A lysine on a surface strand lies in the middle of the site on this target, a transcriptional regulator of the HxlR family. The binder is a nanobody (VHH) that starts out lying across that strand and reaching toward a neighboring helix. Nothing here is measured in the lab: the structures are computed, and each effect is judged from the modelled interface.

Target sequence: MIHIEQETYDCPVEALANLLGKKWIATIICTIKNEKKRFGELEKELDGCTRKMLTQQLDLLMKQEIVLNQKEVNGNSIESHYYLSEKGLTLLPLVEEMIAWGSNNLKCDKSGRY

Starting nanobody: EVQLVESGGGVVQPGGSLRLSCAASGFTFSSYNMYWYRQAAGIERELIASINRVGATSYVDSVKGRFTISRDNSENTMYLQMNSLRAEDTGLYYCAKDSTPYGAVVDDFELNLYWGQGTLVTVSS

Numbering runs sequentially along each chain and follows no antibody scheme. All substitutions are in the binder, and each mutant is built from and compared with the reference, the best design so far.

What is the effect of N52Y with V54F on predicted affinity? In CDR2, N52 hydrogen-bonds to target Q70, Y83 and the N69 backbone, while V54 rests against target L68.

Prediction: Affinity decreases sharply, and the mutant has no reliable placement on the target. A tyrosine probably cannot fit where the small amide makes its hydrogen bonds, though V54F may share the blame.

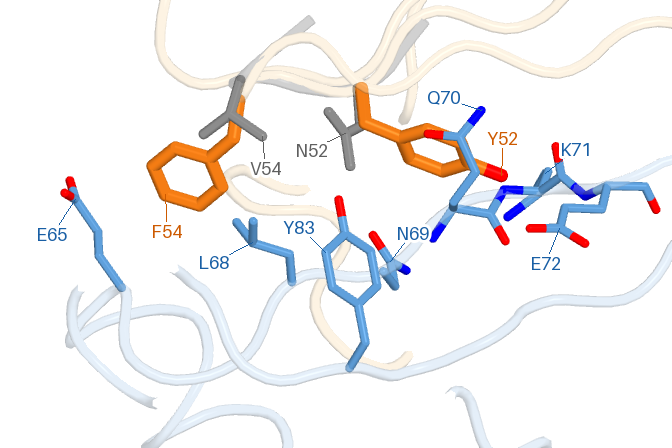
N52Y and V54F are laid onto the reference pose near target L68, N69, Q70 and Y83, with old side chains gray, new ones orange and target residues blue. Throughout, dashed lines are the polar contacts of just the one model drawn; the text goes by what most predictions agree on, which may be fewer bonds.

Does N33Y retain, exceed or fall short of the reference's predicted binding? N33, in CDR1, hydrogen-bonds to target N69.

Prediction: It falls far short, and no convincing complex forms. As a lone substitution, it suggests that this position needs a compact polar side chain and has little room for a ring.

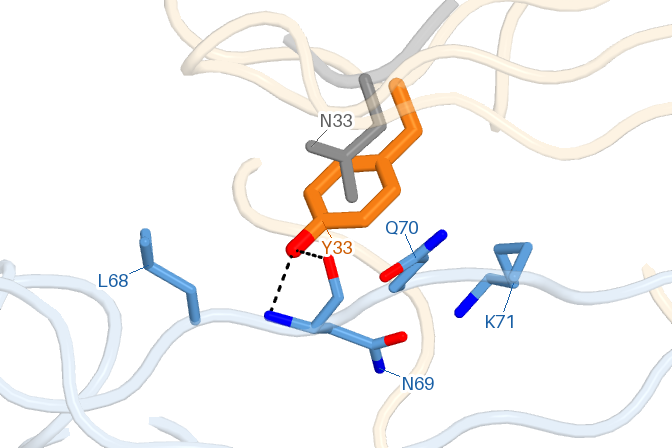
N33Y is shown beside target N69, Q70 and K71.

True or false: the mutant with A56F and V106L is expected to bind about as well as the reference? The backbone of A56 in CDR2 hydrogen-bonds to target Q70, and V106 in CDR3 grazes target F39 and Y82.

Prediction: False; it binds worse. F56 lies against target Q70 without the hydrogen bond, while the L106 backbone gains one to target Y82. Either larger side chain may fit awkwardly, but their effects cannot be separated.

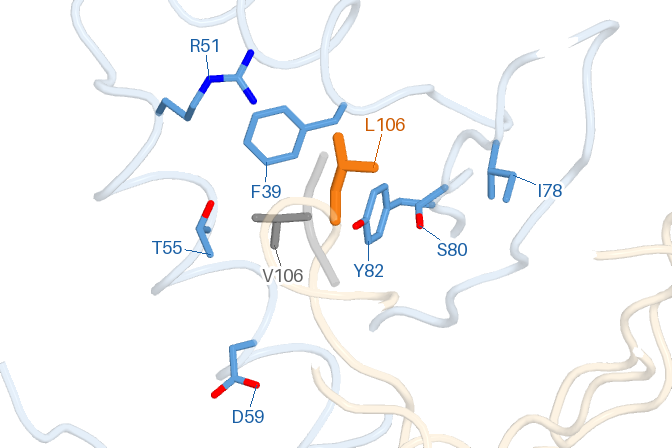
V106L is shown among target F39, R51, T55 and Y82.

Is Y102L with D108N likely to harm binding? In CDR3, Y102 leans on target helix residues M62 and K63, and D108 brushes target I78 and S80.

Prediction: Yes, likely harmful. L102 keeps both helix contacts, but N108 finds no stable partner. Elsewhere, binder N52 loses its backbone bond to target Q70, and binder F109 replaces L111 against target K71. Losing the ring, the charge or both may be responsible.

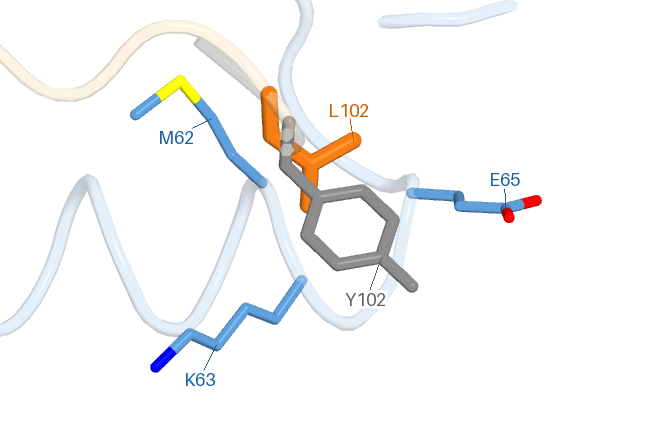
Y102L is shown beside target M62, K63 and E65.

Is predicted binding enhanced by A56L with A104I? A56 has its backbone bond to target Q70, and A104 in CDR3 only just reaches target M62.

Prediction: Yes, enhanced, and this mutant becomes the reference. L56 settles against target Q70 and Y83, while I104 nestles among target F39, L58, D59 and M62. Binder S50 and N52 give up hydrogen bonds to target Q70, but the backbones of binder T57 and G103 gain bonds to target Q70 and K71, respectively. Burying more nonpolar surface plausibly explains the gain, though neither substitution can claim it alone.

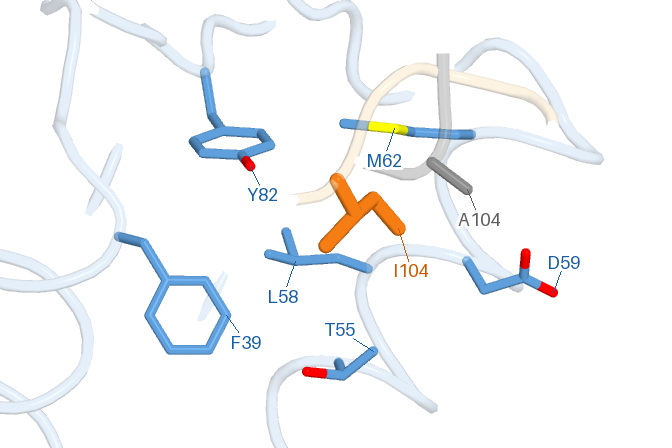
A104I is shown among target F39, L58, D59 and M62.

What is the expected binding outcome of S31N? S31, in CDR1, has no lasting contact with the target.

Prediction: An improvement, so S31N is carried forward. N31 makes no lasting contact either, although binder S58 now touches target V73. The contacts offer no direct explanation.

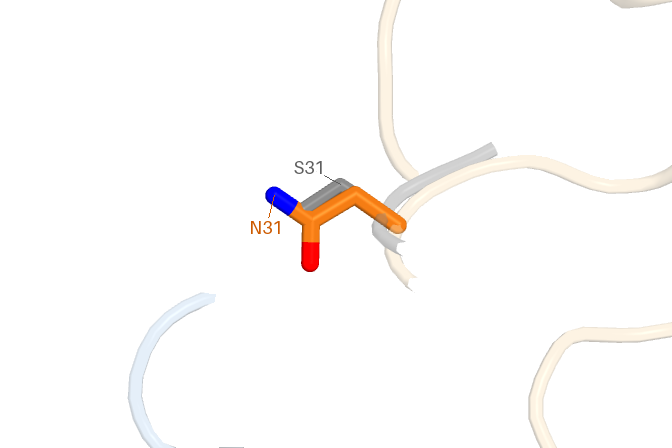
S31N is shown with no target residue close enough to draw.

How does T57A with N112D affect predicted affinity? T57 in CDR2 now only skims target Q70, and N112 in CDR3 has no consistent target partner.

Prediction: Affinity increases, and both substitutions join the reference. A57 still skims target Q70, and D112 remains unengaged, so the contacts leave this gain unexplained.

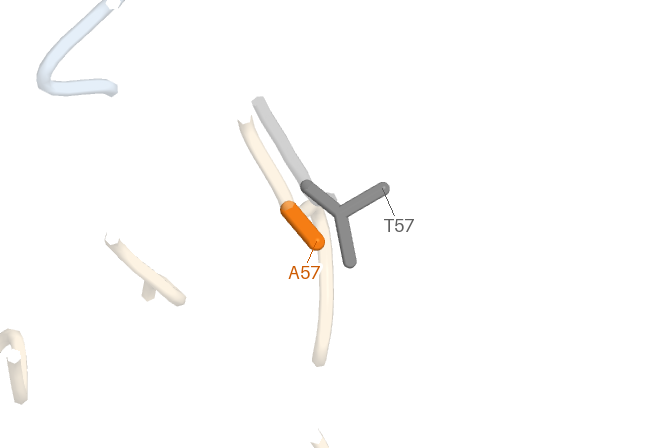
T57A is shown without target residues, as none lies near enough.

Does Y102V with L111V retain, exceed or fall short of the reference's modelled binding? Y102 now covers target D59, M62 and K63, and L111, also in CDR3, lies against target K71 and I78.

Prediction: It falls short by a wide margin. V102 lets go of the helix, and V111 keeps only target K71. A new salt bridge from binder D107 to target R51 does not compensate. Valine seems too short to span these gaps.

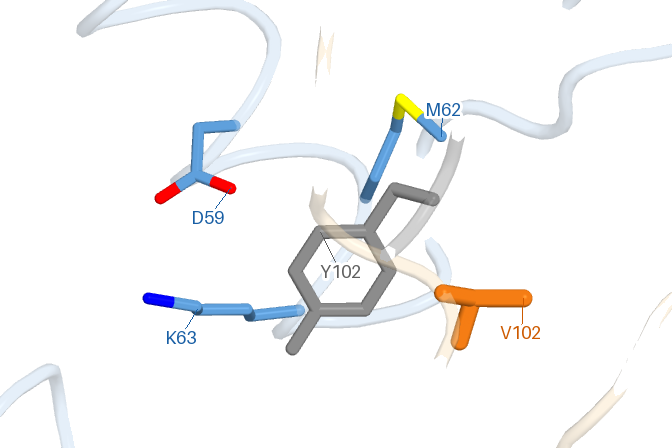
Y102V is shown beside target D59, M62 and K63.

True or false: the mutant with I104A and L111E is expected to bind about as well as the reference? I104 sits among target F39, L58, D59 and M62, and L111 touches target K71 and I78.

Prediction: False; it binds much worse. The pose shifts, leaving A104 with a backbone hydrogen bond to target N69 and E111 with no stable contact, despite a charge that could complement target K71. Lost hydrophobic packing at one or both positions is the likely cause.

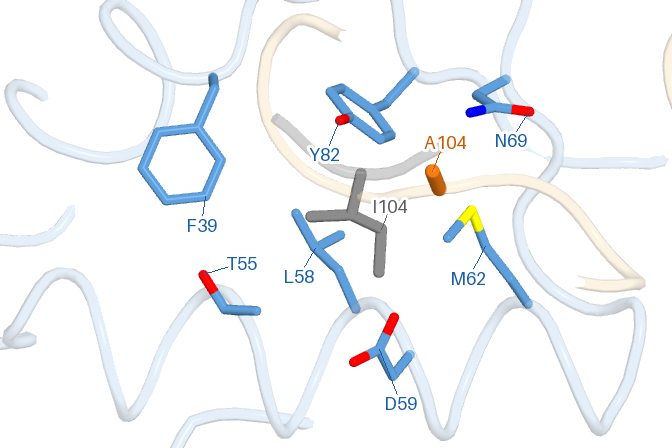
I104A is shown with target F39, L58, M62 and N69.

Is G103Y with F109D likely to harm binding? In CDR3, the G103 backbone hydrogen-bonds to target K71, and F109 rests on target E79.

Prediction: Yes, likely very harmful. Y103 trades that bond for contact with target M62 and K63, while D109 touches target I78 and E79 and bonds to the target S80 backbone. Binder N33 and R53 lose hydrogen bonds to target N69 and M62, respectively. Glycine permits backbone shapes that other residues resist, so replacing it may distort the loop, though F109D could also contribute.

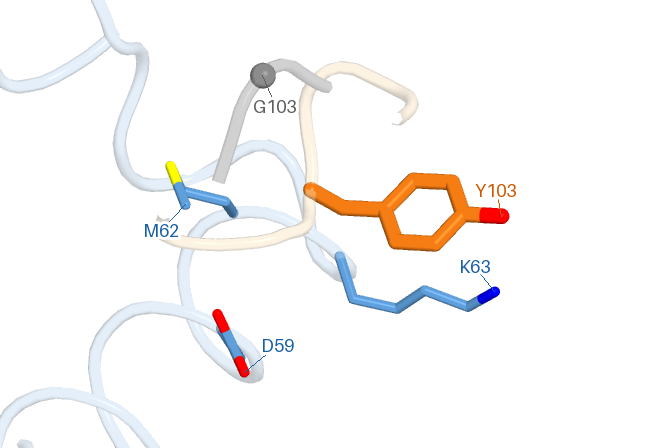
G103Y is shown near target D59, M62 and K63, with the old binder laid onto the new pose.

Is predicted binding enhanced by N52T with I104S? N52 hydrogen-bonds to target Y83 and the N69 backbone, and I104 fills the patch around target F39, L58 and M62.

Prediction: No, greatly diminished, with no dependable pose. Threonine probably cannot reproduce the amide's hydrogen bonds, and serine is small and polar for a largely nonpolar patch. Either change might suffice.

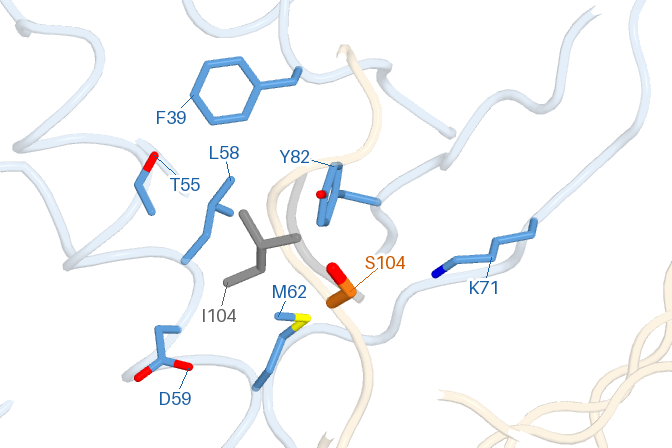
I104S is shown among target F39, L58, D59 and M62.

What is the expected binding outcome of Y102L with V106A? Y102 lies along target D59, M62 and K63, and V106 now presses against target F39 and R51.

Prediction: A large reduction. L102 hardly reaches target M62, A106 keeps only target F39, and binder D108 loses its contact with target R38 and its bond to the target F39 backbone. Trimming both side chains may loosen CDR3 as a whole.

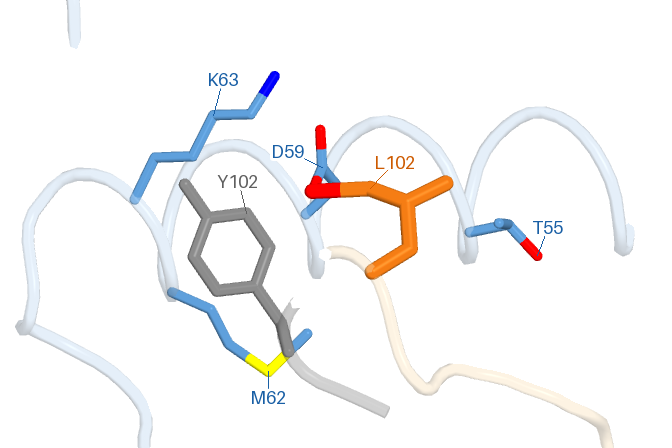
Y102L is shown with target T55, D59, M62 and K63.

What does N52Q with D108E do to predicted affinity? N52 bonds to target N69 and Y83. D108 now lies against target R38 and F39 and hydrogen-bonds to the backbones of target F39, G40 and S80, the last through its own backbone.

Prediction: Affinity decreases steeply, and the mutant's position on the target is uncertain. Each substitution keeps the functional group but adds a methylene, which suggests that exact reach matters in at least one of these places.

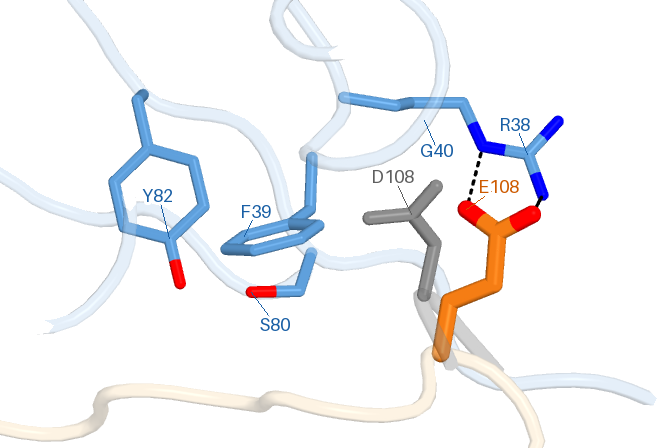
D108E is shown near target R38, F39, G40 and S80.

Does Y102L with G103W retain, exceed or fall short of the reference's computed binding? Y102 contacts target D59, M62 and K63, and the G103 backbone bonds to target K71.

Prediction: It falls far short. W103 rests on target M62, L102 loses its hold, and binder I104 parts from target D59 and M62. The bulky indole appears to displace its neighbors from the helix.

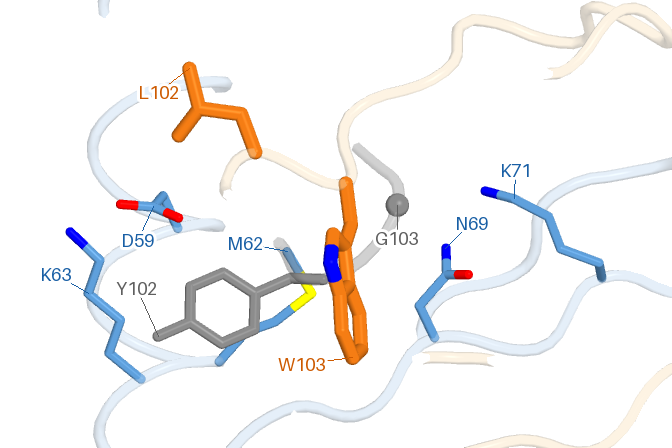
G103W and Y102L are shown with target D59, M62, K63 and K71.

True or false: the mutant with S50F and L56K is expected to bind about as well as the reference? In CDR2, S50 hydrogen-bonds to the target K71 backbone, and L56 lies against target Q70 and Y83.

Prediction: False; it binds far worse and adopts no trustworthy pose. Phenylalanine removes a hydroxyl and may crowd the strand, while lysine brings a charge to a spot that accommodates leucine. Either could be the cause.

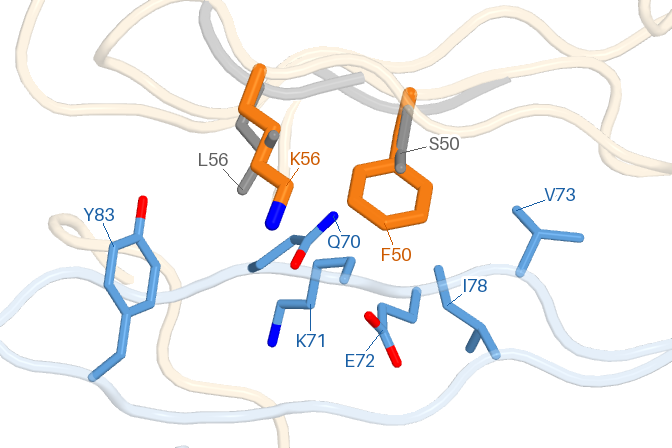
S50F and L56K are laid onto the reference pose near target Q70, K71 and Y83.

Is D98N likely to harm binding? D98, in CDR3, makes only glancing contact with target K71.

Prediction: Yes, likely very harmful. N98 has no persistent contact, binder G103 loses its bond to target K71, and binder Y102 leaves target D59. Gains elsewhere, including a salt bridge from binder D108 to target R38, do not make up for it. The negative charge may help position the target lysine or shape CDR3.

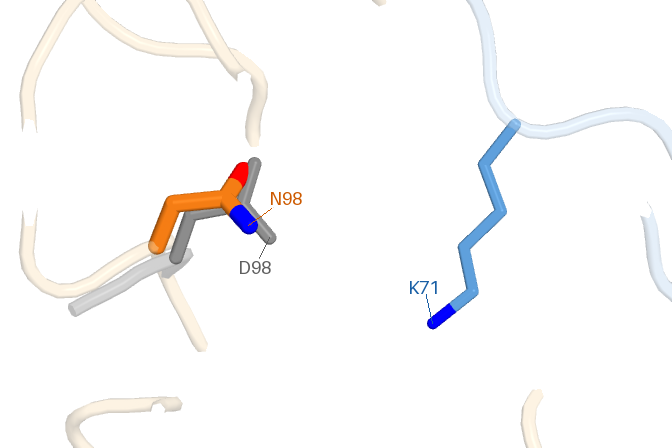
D98N is shown beside target K71.

Is predicted binding enhanced by Y102L alone? The tyrosine spans target D59, M62 and K63.

Prediction: No, diminished. L102 keeps target D59 and M62 but misses K63, and binder V60 loses target V73. The ring probably covers the helix better. This loss is milder than when Y102L comes with V106A or G103W, implying that those substitutions carry costs of their own.

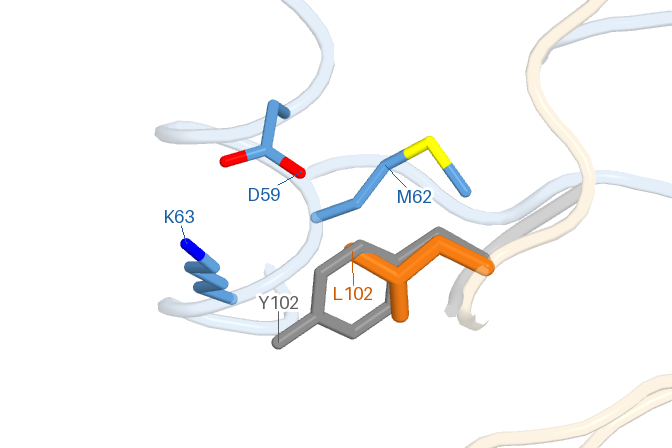
Y102L is shown next to target D59, M62 and K63.

What is the expected binding outcome of S58D with Y102L? S58 in CDR2 touches target E72 and V73 and bonds to the latter's backbone, while Y102 covers target D59, M62 and K63.

Prediction: A reduction. D58 preserves the serine's contacts, and L102 touches target M62 and K63 but not D59. Since Y102L alone gives a broadly similar loss, there is no clear sign that S58D helps or hurts.

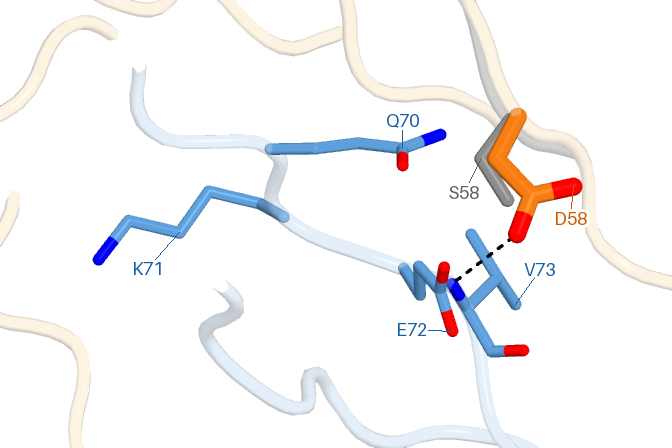
S58D is shown with target Q70, K71, E72 and V73.

The best design overall carries S31N, A56L, T57A, A104I and N112D. Its interface is modelled with confidence, and it is predicted to bind far better than the starting nanobody.

Final nanobody: EVQLVESGGGVVQPGGSLRLSCAASGFTFSNYNMYWYRQAAGIERELIASINRVGLASYVDSVKGRFTISRDNSENTMYLQMNSLRAEDTGLYYCAKDSTPYGIVVDDFELDLYWGQGTLVTVSS

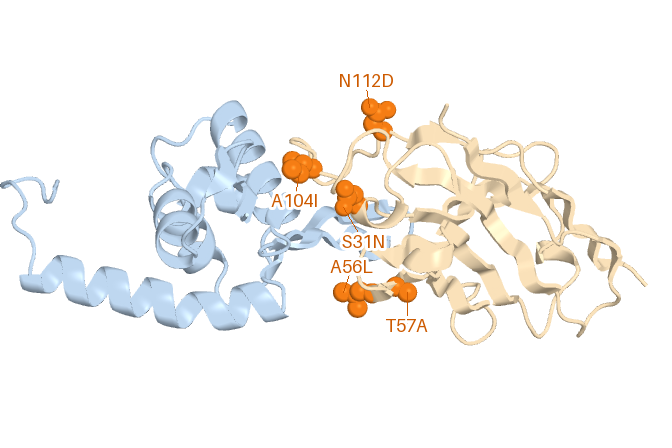
The final complex is shown with the target pale blue, the binder pale orange and the side chains that differ from the start as orange spheres.

Along the target strand from L68 to V73, the predictions favor compact hydrogen-bonding side chains at binder N33, S50 and N52, flanked by packing from binder Y35, L47, V54, L56, V60 and L111. Against the target helices, they favor a CDR3 with an aromatic Y102, an unobstructed glycine at 103, and branched hydrophobic residues at I104 and V106. They also favor aspartate at binder 98, near target K71, and at binder 108, where it reaches the backbone of target F39 and G40. Binder N31, A57 and D112 accompany predicted gains for reasons the contacts do not reveal.

The clearest things to avoid, each shown by a single substitution, are a bulky ring at binder 33, loss of the charge at 98 and loss of the ring at 102. With less certainty about each position, the paired substitutions argue against adding bulk at 50 or 103, changing the reach of 52 or 108, placing a charge at 56 or 111, and shrinking the hydrophobic side chains at 104, 106 and 111.